# Shaping a minibinder for a CopC domain

The target, a CopC domain-containing protein from Caulobacterales: MPIKIKTQRTGRAVLMSVGLLCASFAMAQAHTMERAVSIASNAVLQTAPETFTVSYVHPARFGSVQLRTATGETVPIRYQPPANATTTFTIPLPKLAPDSYRLTWRVIAEDGHVMTGNVTFTIARR

The starting binder, 70 residues long: DPDRLFRQDRFYRLLALLREFLREGGGDNPGDLAAFRAILAGFSPEDRQEFFDELREEFPEDELRELFGQ

Computed backbone of the complex, before any changes:
């Protein structure tokens, strides 16, 4: 009666596998968009906005921005971004005629990851 | 030396991101270049030279000069 062989380790190995999958999913979630924008995508605005603001949870450096019309014409934007990494970017917009627009931008996280965003919006004719 | 290993890990990760950025044509945008230049300014001159040496094996030096020339 003195020898008892315990070979019961299989159940715990299965539980460890589930924990690993949850950690991997959490890492993928950490790379998703944690940002807020002042113009929601697909918004229909009655007045041309004077600015577009985007905010991030962590400081980043502004890279670039482009605004295009519905026909693909580029609308120039003059923006002097902050010199240092920051969480909030307020981009001045030119006087926009009634049309549909796509605004795309890039910011670079401090570790070098490029984060790209876009919104579409329409300025209603009057 | 854990400080040396940490610096090597940070260096290697940024090198991979710079390769990806340049392969996607990101060197065409001055704002994106300025942002990466500012990140690179946080590295020693020796590390910046090593970034350049690694990248020139794949990318034209004219392209890299704009990234590293500040």
């Amino acid at each position: 009666m003195p020898i008892k062989i315990k070979t019961q380790r299989t159940g715990r190995a299965v539980l460890m596998s589930v924990g690993l999958l949850c950690a991997s999913f959490a890492m993928a979630q950490a790379h998703t968009m944690e940002r807020a924008v002042s113009i929601a995508s697909n918004a229909v605005l009655q007045t041309a906005p004077e600015t577009f603001t985007v905010s991030y949870v962590h400081p980043a450096r502004f890279g670039s921005v482009q605004l295009r019309t519905a026909t693909g014409e580029t609308v120039p934007i003059r923006y002097q971004p902050p010199a240092n990494a920051t969480t909030t970017f307020t981009i001045p917009l030119p006087k926009l005629a009634p049309d549909s627009y796509r605004l795309t931008w890039r910011v670079i996280a401090e570790d070098g990851h490029v984060m790209t965003g876009n919104v579409t919006f329409t300025i209603a004719r009057r | 030396d854990p400080d040396r290993l940490f610096r090597q890990d940070r260096f290697y990760r940024l090198l991979a991101l710079l390769r990806e950025f340049l392969r996607e044509g990101g060197g065409d945008n001055p704002g994106d270049l300025a942002a990466f230049r500012a990140i690179l300014a946080g590295f020693s001159p020796e590390d910046r030279q090593e970034f350049f040496d690694e990248l020139r094996e794949e990318f034209p030096e004219d392209e890299l000069r704009e990234l590293f020339g500040q």

The site comprises target strand residues Arg61 to Ser64, Arg106, Ile108, Ala109 and Gly112 to Val114, plus the acidic loop residues Glu110 and Asp111. The binder meets it with helices 1 and 2.

All structures and outcomes here are computed predictions, and nothing has been measured. Each round alters the best design so far, called the reference.

## 1. Positions 29 and 36

Arginine goes in place of Asn29, a loop residue grazing target Gly63, Ser64 and Arg106. Tyrosine goes in place of Phe36, which rests on target Ile108, Gly112 and Val114 from helix 2.

Predicted binding is about the same, and neither swap is kept. Tyr36 hydrogen-bonds to the backbone of target Gly112 but leaves Val114, and binder Arg13 gains a salt bridge to target Asp111. However, Arg29 lies against the like-charged target Arg106, and binder Asp32 loses its hydrogen bonds to target Ser64. Gains and losses may cancel.

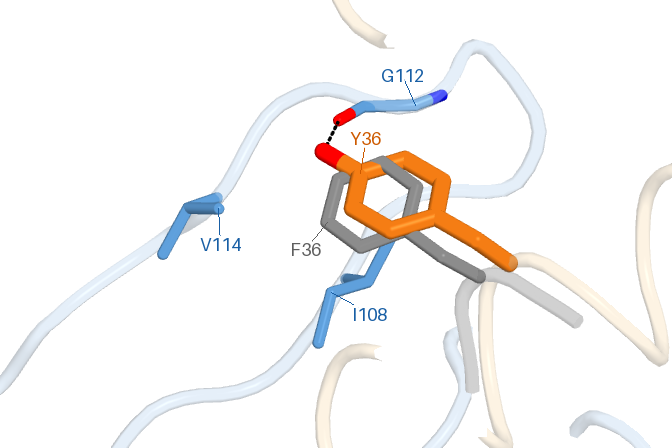
Tyrosine in place of Phe36 near target Ile108, Gly112 and Val114, with the old side chain gray, the new orange and the target blue. These views use one predicted model apiece and draw its polar contacts as dashes; a bond that most other predictions lack is treated as absent in the text.

## 2. Positions 29 and 39

This round puts glutamate in place of Asn29, at the rim, and methionine in place of Ile39, a helix 2 residue touching target Glu110.

The variant is far less likely to bind, by the model, and is dropped. It has no reliable placement on the target, and the effects of the two swaps cannot be separated.

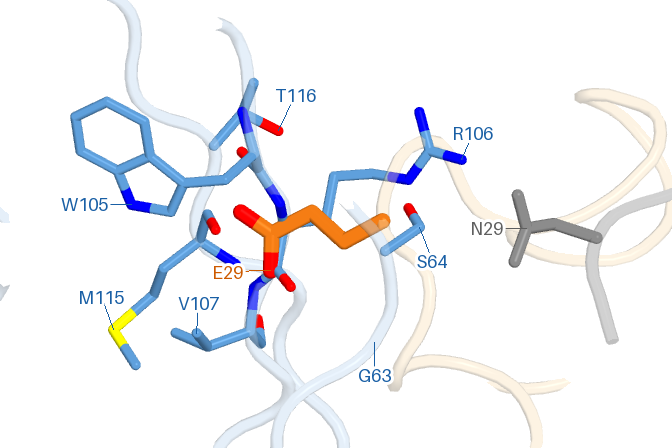
Glutamate in place of Asn29, overlaid on the reference pose near target Gly63, Ser64 and Arg106.

## 3. Position 56

Leucine goes in place of Arg56, a helix 3 residue with no lasting target contact.

The swap is predicted to improve binding and joins the reference. Leu56 also stays clear of the target, so contacts do not explain the gain.

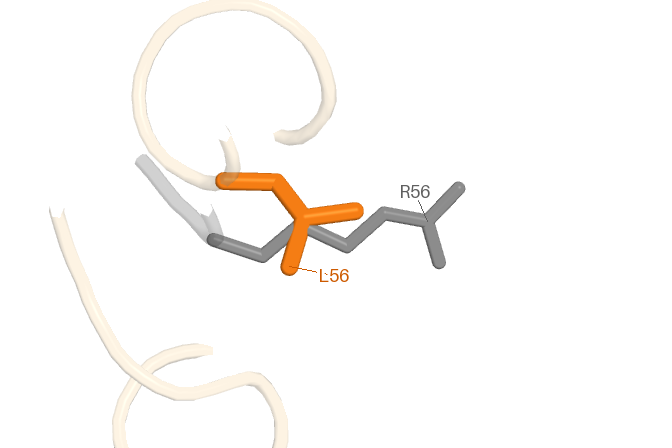
Leucine in place of Arg56, with no target residue nearby.

## 4. Position 17

Asparagine goes in place of Leu17, which lies against target Gly112 and His113 from helix 1.

This is predicted to boost binding greatly and is carried forward. Asn17 keeps those contacts and hydrogen-bonds to the backbone of target Asp111, while binder Ile39 now reaches target Arg61. The amide probably helps by satisfying an exposed backbone group, which leucine cannot do.

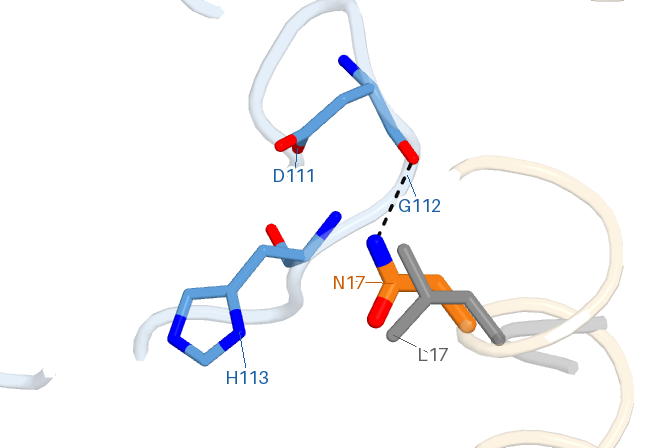
Asparagine in place of Leu17 beside target Asp111, Gly112 and His113.

## 5. Position 14

Alanine goes in place of Leu14, a helix 1 residue that brushes target Asp111 and Gly112.

The swap is predicted to diminish binding and is set aside. Ala14 brushes only target Asp111. So small a contact change explains little, though leucine's bulk may support the binder's own fold.

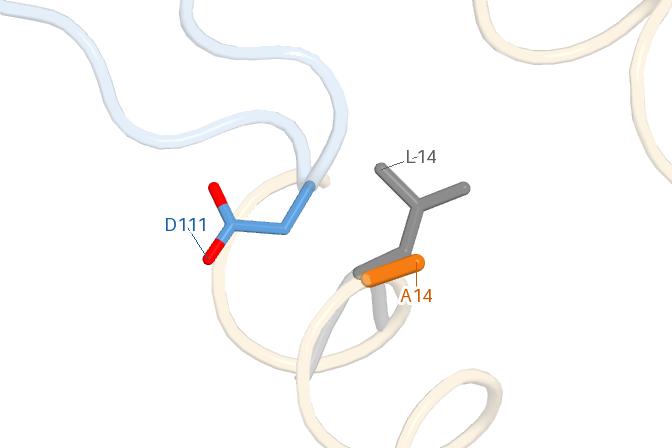
Alanine in place of Leu14 near target Asp111, with the old binder overlaid on the new pose.

## 6. Position 35

Phenylalanine goes in place of Ala35, where helix 2 sits against target Ile108.

Binding is predicted to be severely impaired, so the reference stands. The model finds no convincing pose. A space that suits a methyl group probably cannot hold an aromatic ring.

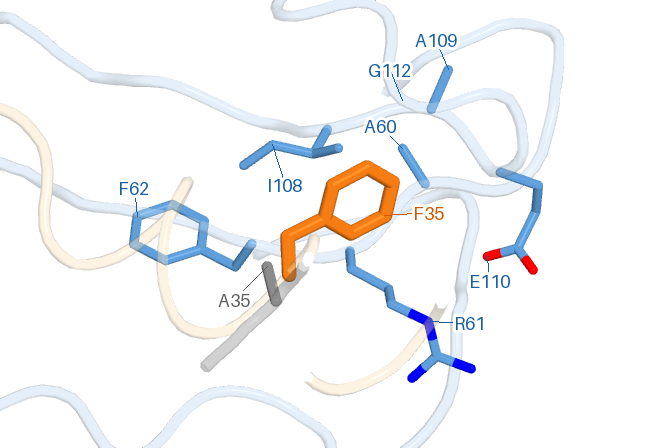
Phenylalanine in place of Ala35, overlaid on the reference pose near target Arg61, Phe62 and Ile108.

## 7. Position 17

Histidine goes in place of Asn17, which bonds to the backbone of target Asp111 and touches Gly112 and His113.

The variant is about as likely to bind, by the model, and Asn17 stays. The pose shifts, with His17 hydrogen-bonding to the backbones of target Asp111 and His113. Either polar side chain seems able to serve this stretch of backbone.

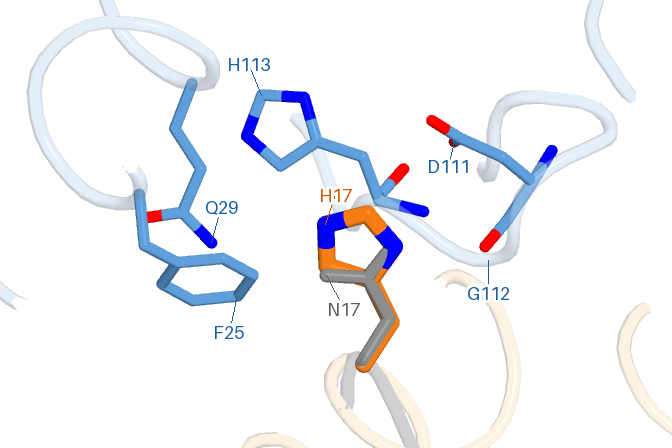
Histidine in place of Asn17 near target Asp111, Gly112 and His113, with the old binder overlaid on the new pose.

## 8. Positions 36 and 43

Methionine goes in place of Phe36, which covers target Ile108, Gly112 and Val114, and tyrosine in place of Phe43, a loop residue outside the interface.

Together they are predicted to improve binding, and both enter the reference. Met36 keeps target Ile108 and Gly112 but not Val114, Tyr43 makes no lasting contact, and binder Ile39 leaves target Glu110. Flexible methionine may fit the patch more easily, but neither swap can be credited alone.

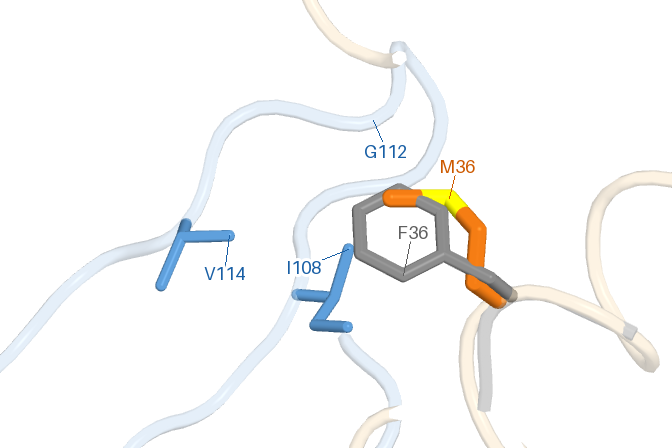
Methionine in place of Phe36 near target Ile108, Gly112 and Val114.

## 9. Positions 31 and 32

Helix 2 receives leucine in place of Gly31, which skims target Phe62 and Gly63, and tryptophan in place of Asp32. That aspartate touches target Gly63, hydrogen-bonds to Ser64 and forms a salt bridge with Arg106.

The pair is predicted to diminish binding sharply and is discarded. Leu31 meets target Gly63 and Pro81, and Trp32 lies on target Arg106, Ile108 and Val114. Binder Glu24 pairs with target Arg106, but binder Met36 loses target Ile108. The added bulk probably cannot make up for the aspartate's polar bonds.

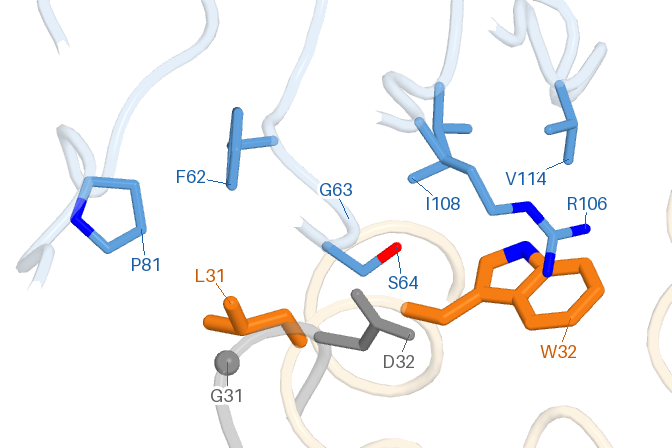
Leucine in place of Gly31 and tryptophan in place of Asp32, near target Gly63, Ser64, Pro81 and Arg106.

## 10. Positions 4 and 20

Helix 1 takes glutamate in place of Arg4 and glutamine in place of Glu20. Neither original residue holds a target contact.

Predicted binding is essentially unchanged, and the reference stays. The new residues also lie outside the interface, where charge may matter little.

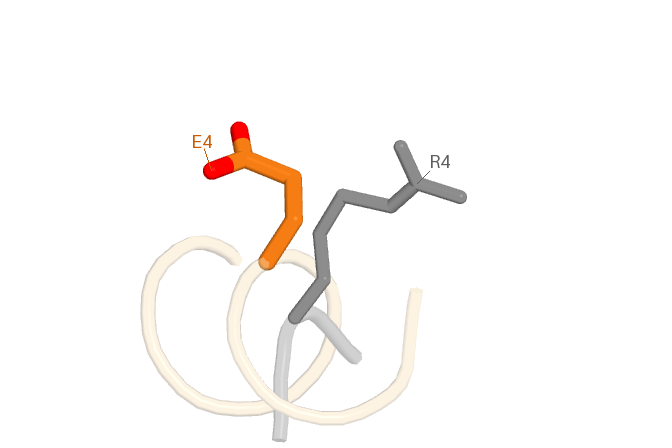
Glutamate in place of Arg4, with no target residue in range.

## 11. Position 12

Asparagine goes in place of Tyr12, a helix 1 residue without a steady target partner.

The model rates binding as similarly likely, and the swap is not kept. Asn12 finds no partner either, and binder Arg13 loses its contact with target Asp111 at no evident cost.

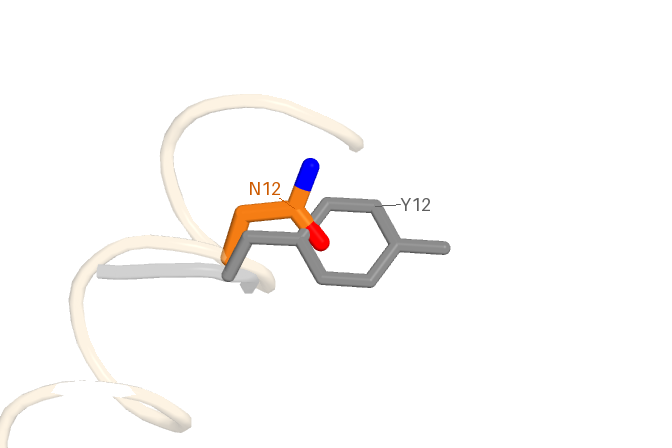
Asparagine in place of Tyr12, with no target residue close by.

## 12. Positions 14 and 38

Histidine goes in place of Leu14, at the edge of target Asp111 and Gly112, and proline in place of Ala38, which touches target Arg61 from helix 2.

These swaps are predicted to impair binding greatly and are dropped. His14 rests on target Asp111, which binder Arg13 leaves, and Pro38 still meets target Arg61. Proline lacks a backbone amide hydrogen and may distort the helix, but losing Leu14 may also matter, as in round 5.

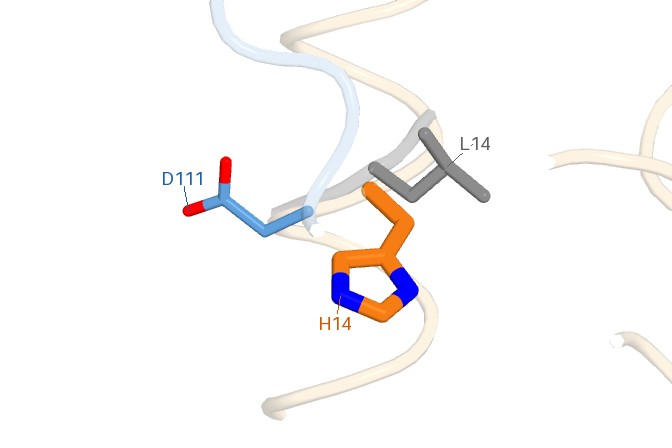
Histidine in place of Leu14 near target Asp111, with the old binder overlaid on the new pose.

## 13. Positions 21 and 35

Methionine goes in place of Phe21 in helix 1, and aspartate in place of Ala35. Both original residues press against target Ile108.

By the model, this variant is much less likely to bind, and it is rejected. No dependable pose emerges. Burying a charge against isoleucine is a plausible cause, though the lost ring could contribute.

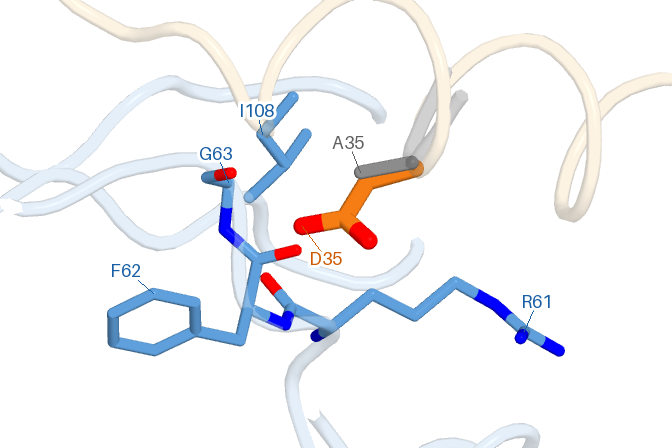
Aspartate in place of Ala35, overlaid on the reference pose near target Arg61, Phe62, Gly63 and Ile108.

## 14. Positions 29 and 38

Isoleucine goes in place of Asn29, which grazes target Gly63, Ser64 and Arg106, and glutamate in place of Ala38, which touches target Arg61.

Predicted binding is greatly diminished, and the reference holds. Glutamate might seem a natural partner for that arginine, but the model settles on no pose, leaving the cause unresolved.

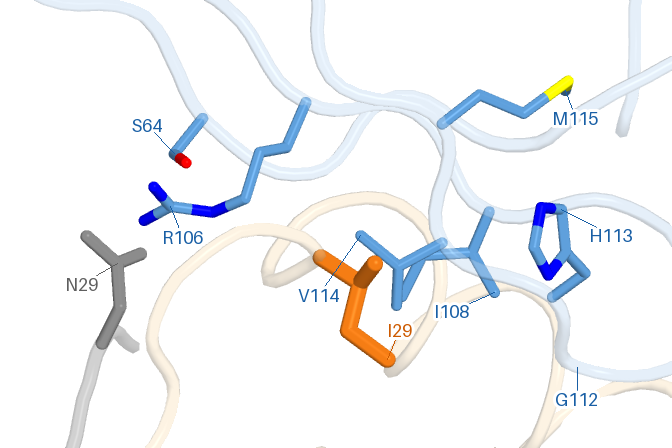
Isoleucine in place of Asn29, overlaid on the reference pose near target Ser64, Arg106 and Val114.

## 15. Position 24

Aspartate goes in place of Glu24, a helix 1 residue with no persistent target contact.

Predicted binding barely moves, so Glu24 remains. Asp24 keeps the charge and likewise stays off the target, which probably explains the tolerance.

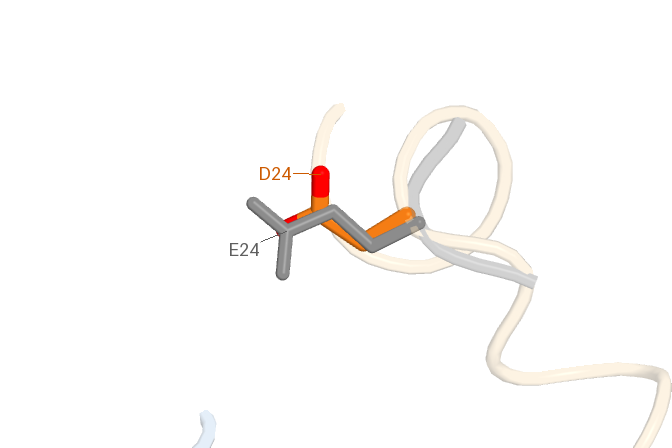
Aspartate in place of Glu24, with no target residue near enough to draw.

## 16. Position 46

Arginine goes in place of Glu46, a helix 3 residue outside the interface.

The variant is about equally likely to bind, by the model, and is not adopted. Arg46 forms no lasting contact, so the charge reversal apparently goes unfelt.

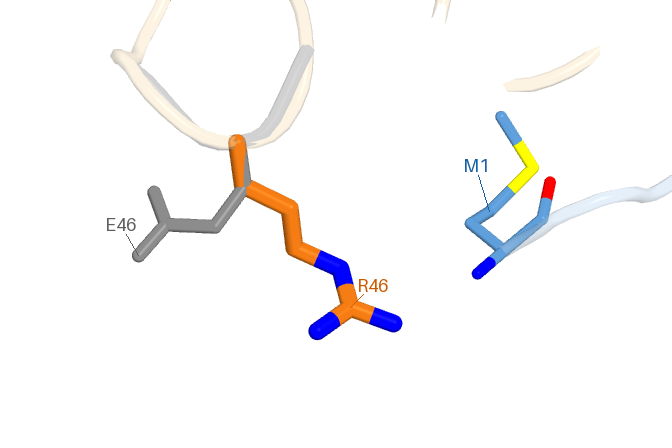
Arginine in place of Glu46 near target Met1, with the old binder overlaid on the new pose.

## What this target wants

The best design overall: DPDRLFRQDRFYRLLANLREFLREGGGDNPGDLAAMRAILAGYSPEDRQEFFDELLEEFPEDELRELFGQ

It carries Asn17, Met36, Tyr43 and Leu56. By the model, it is far more likely to bind than the start, and its interface is predicted with confidence.

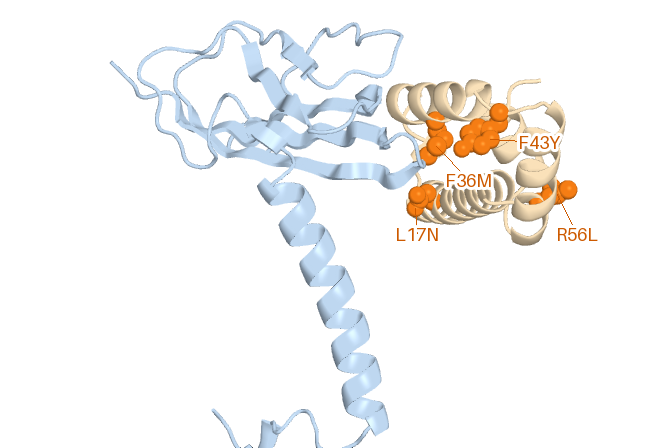
The final complex, with the target pale blue, the binder pale orange and the side chains that differ from the start as orange spheres.

The predictions favor a nonpolar cluster around target Ile108, supplied by binder Phe21, Ala35, Met36 and Ile39, with position 35 kept small. Polar anchors flank it. Binder position 17 suits asparagine or histidine, which bond to the backbone of target Asp111, while binder Asp32 engages target Ser64 and Arg106. Binder Ala38 and Ile39 rest against target Arg61, and binder Leu14 is worth keeping despite its light contact.

The predictions disfavor a bulky ring at binder position 35 and trimming position 14 to alanine. Less certainly, because the evidence comes from paired swaps, they also argue against a charge at 35, large nonpolar residues at 31 and 32, and proline or glutamate at 38.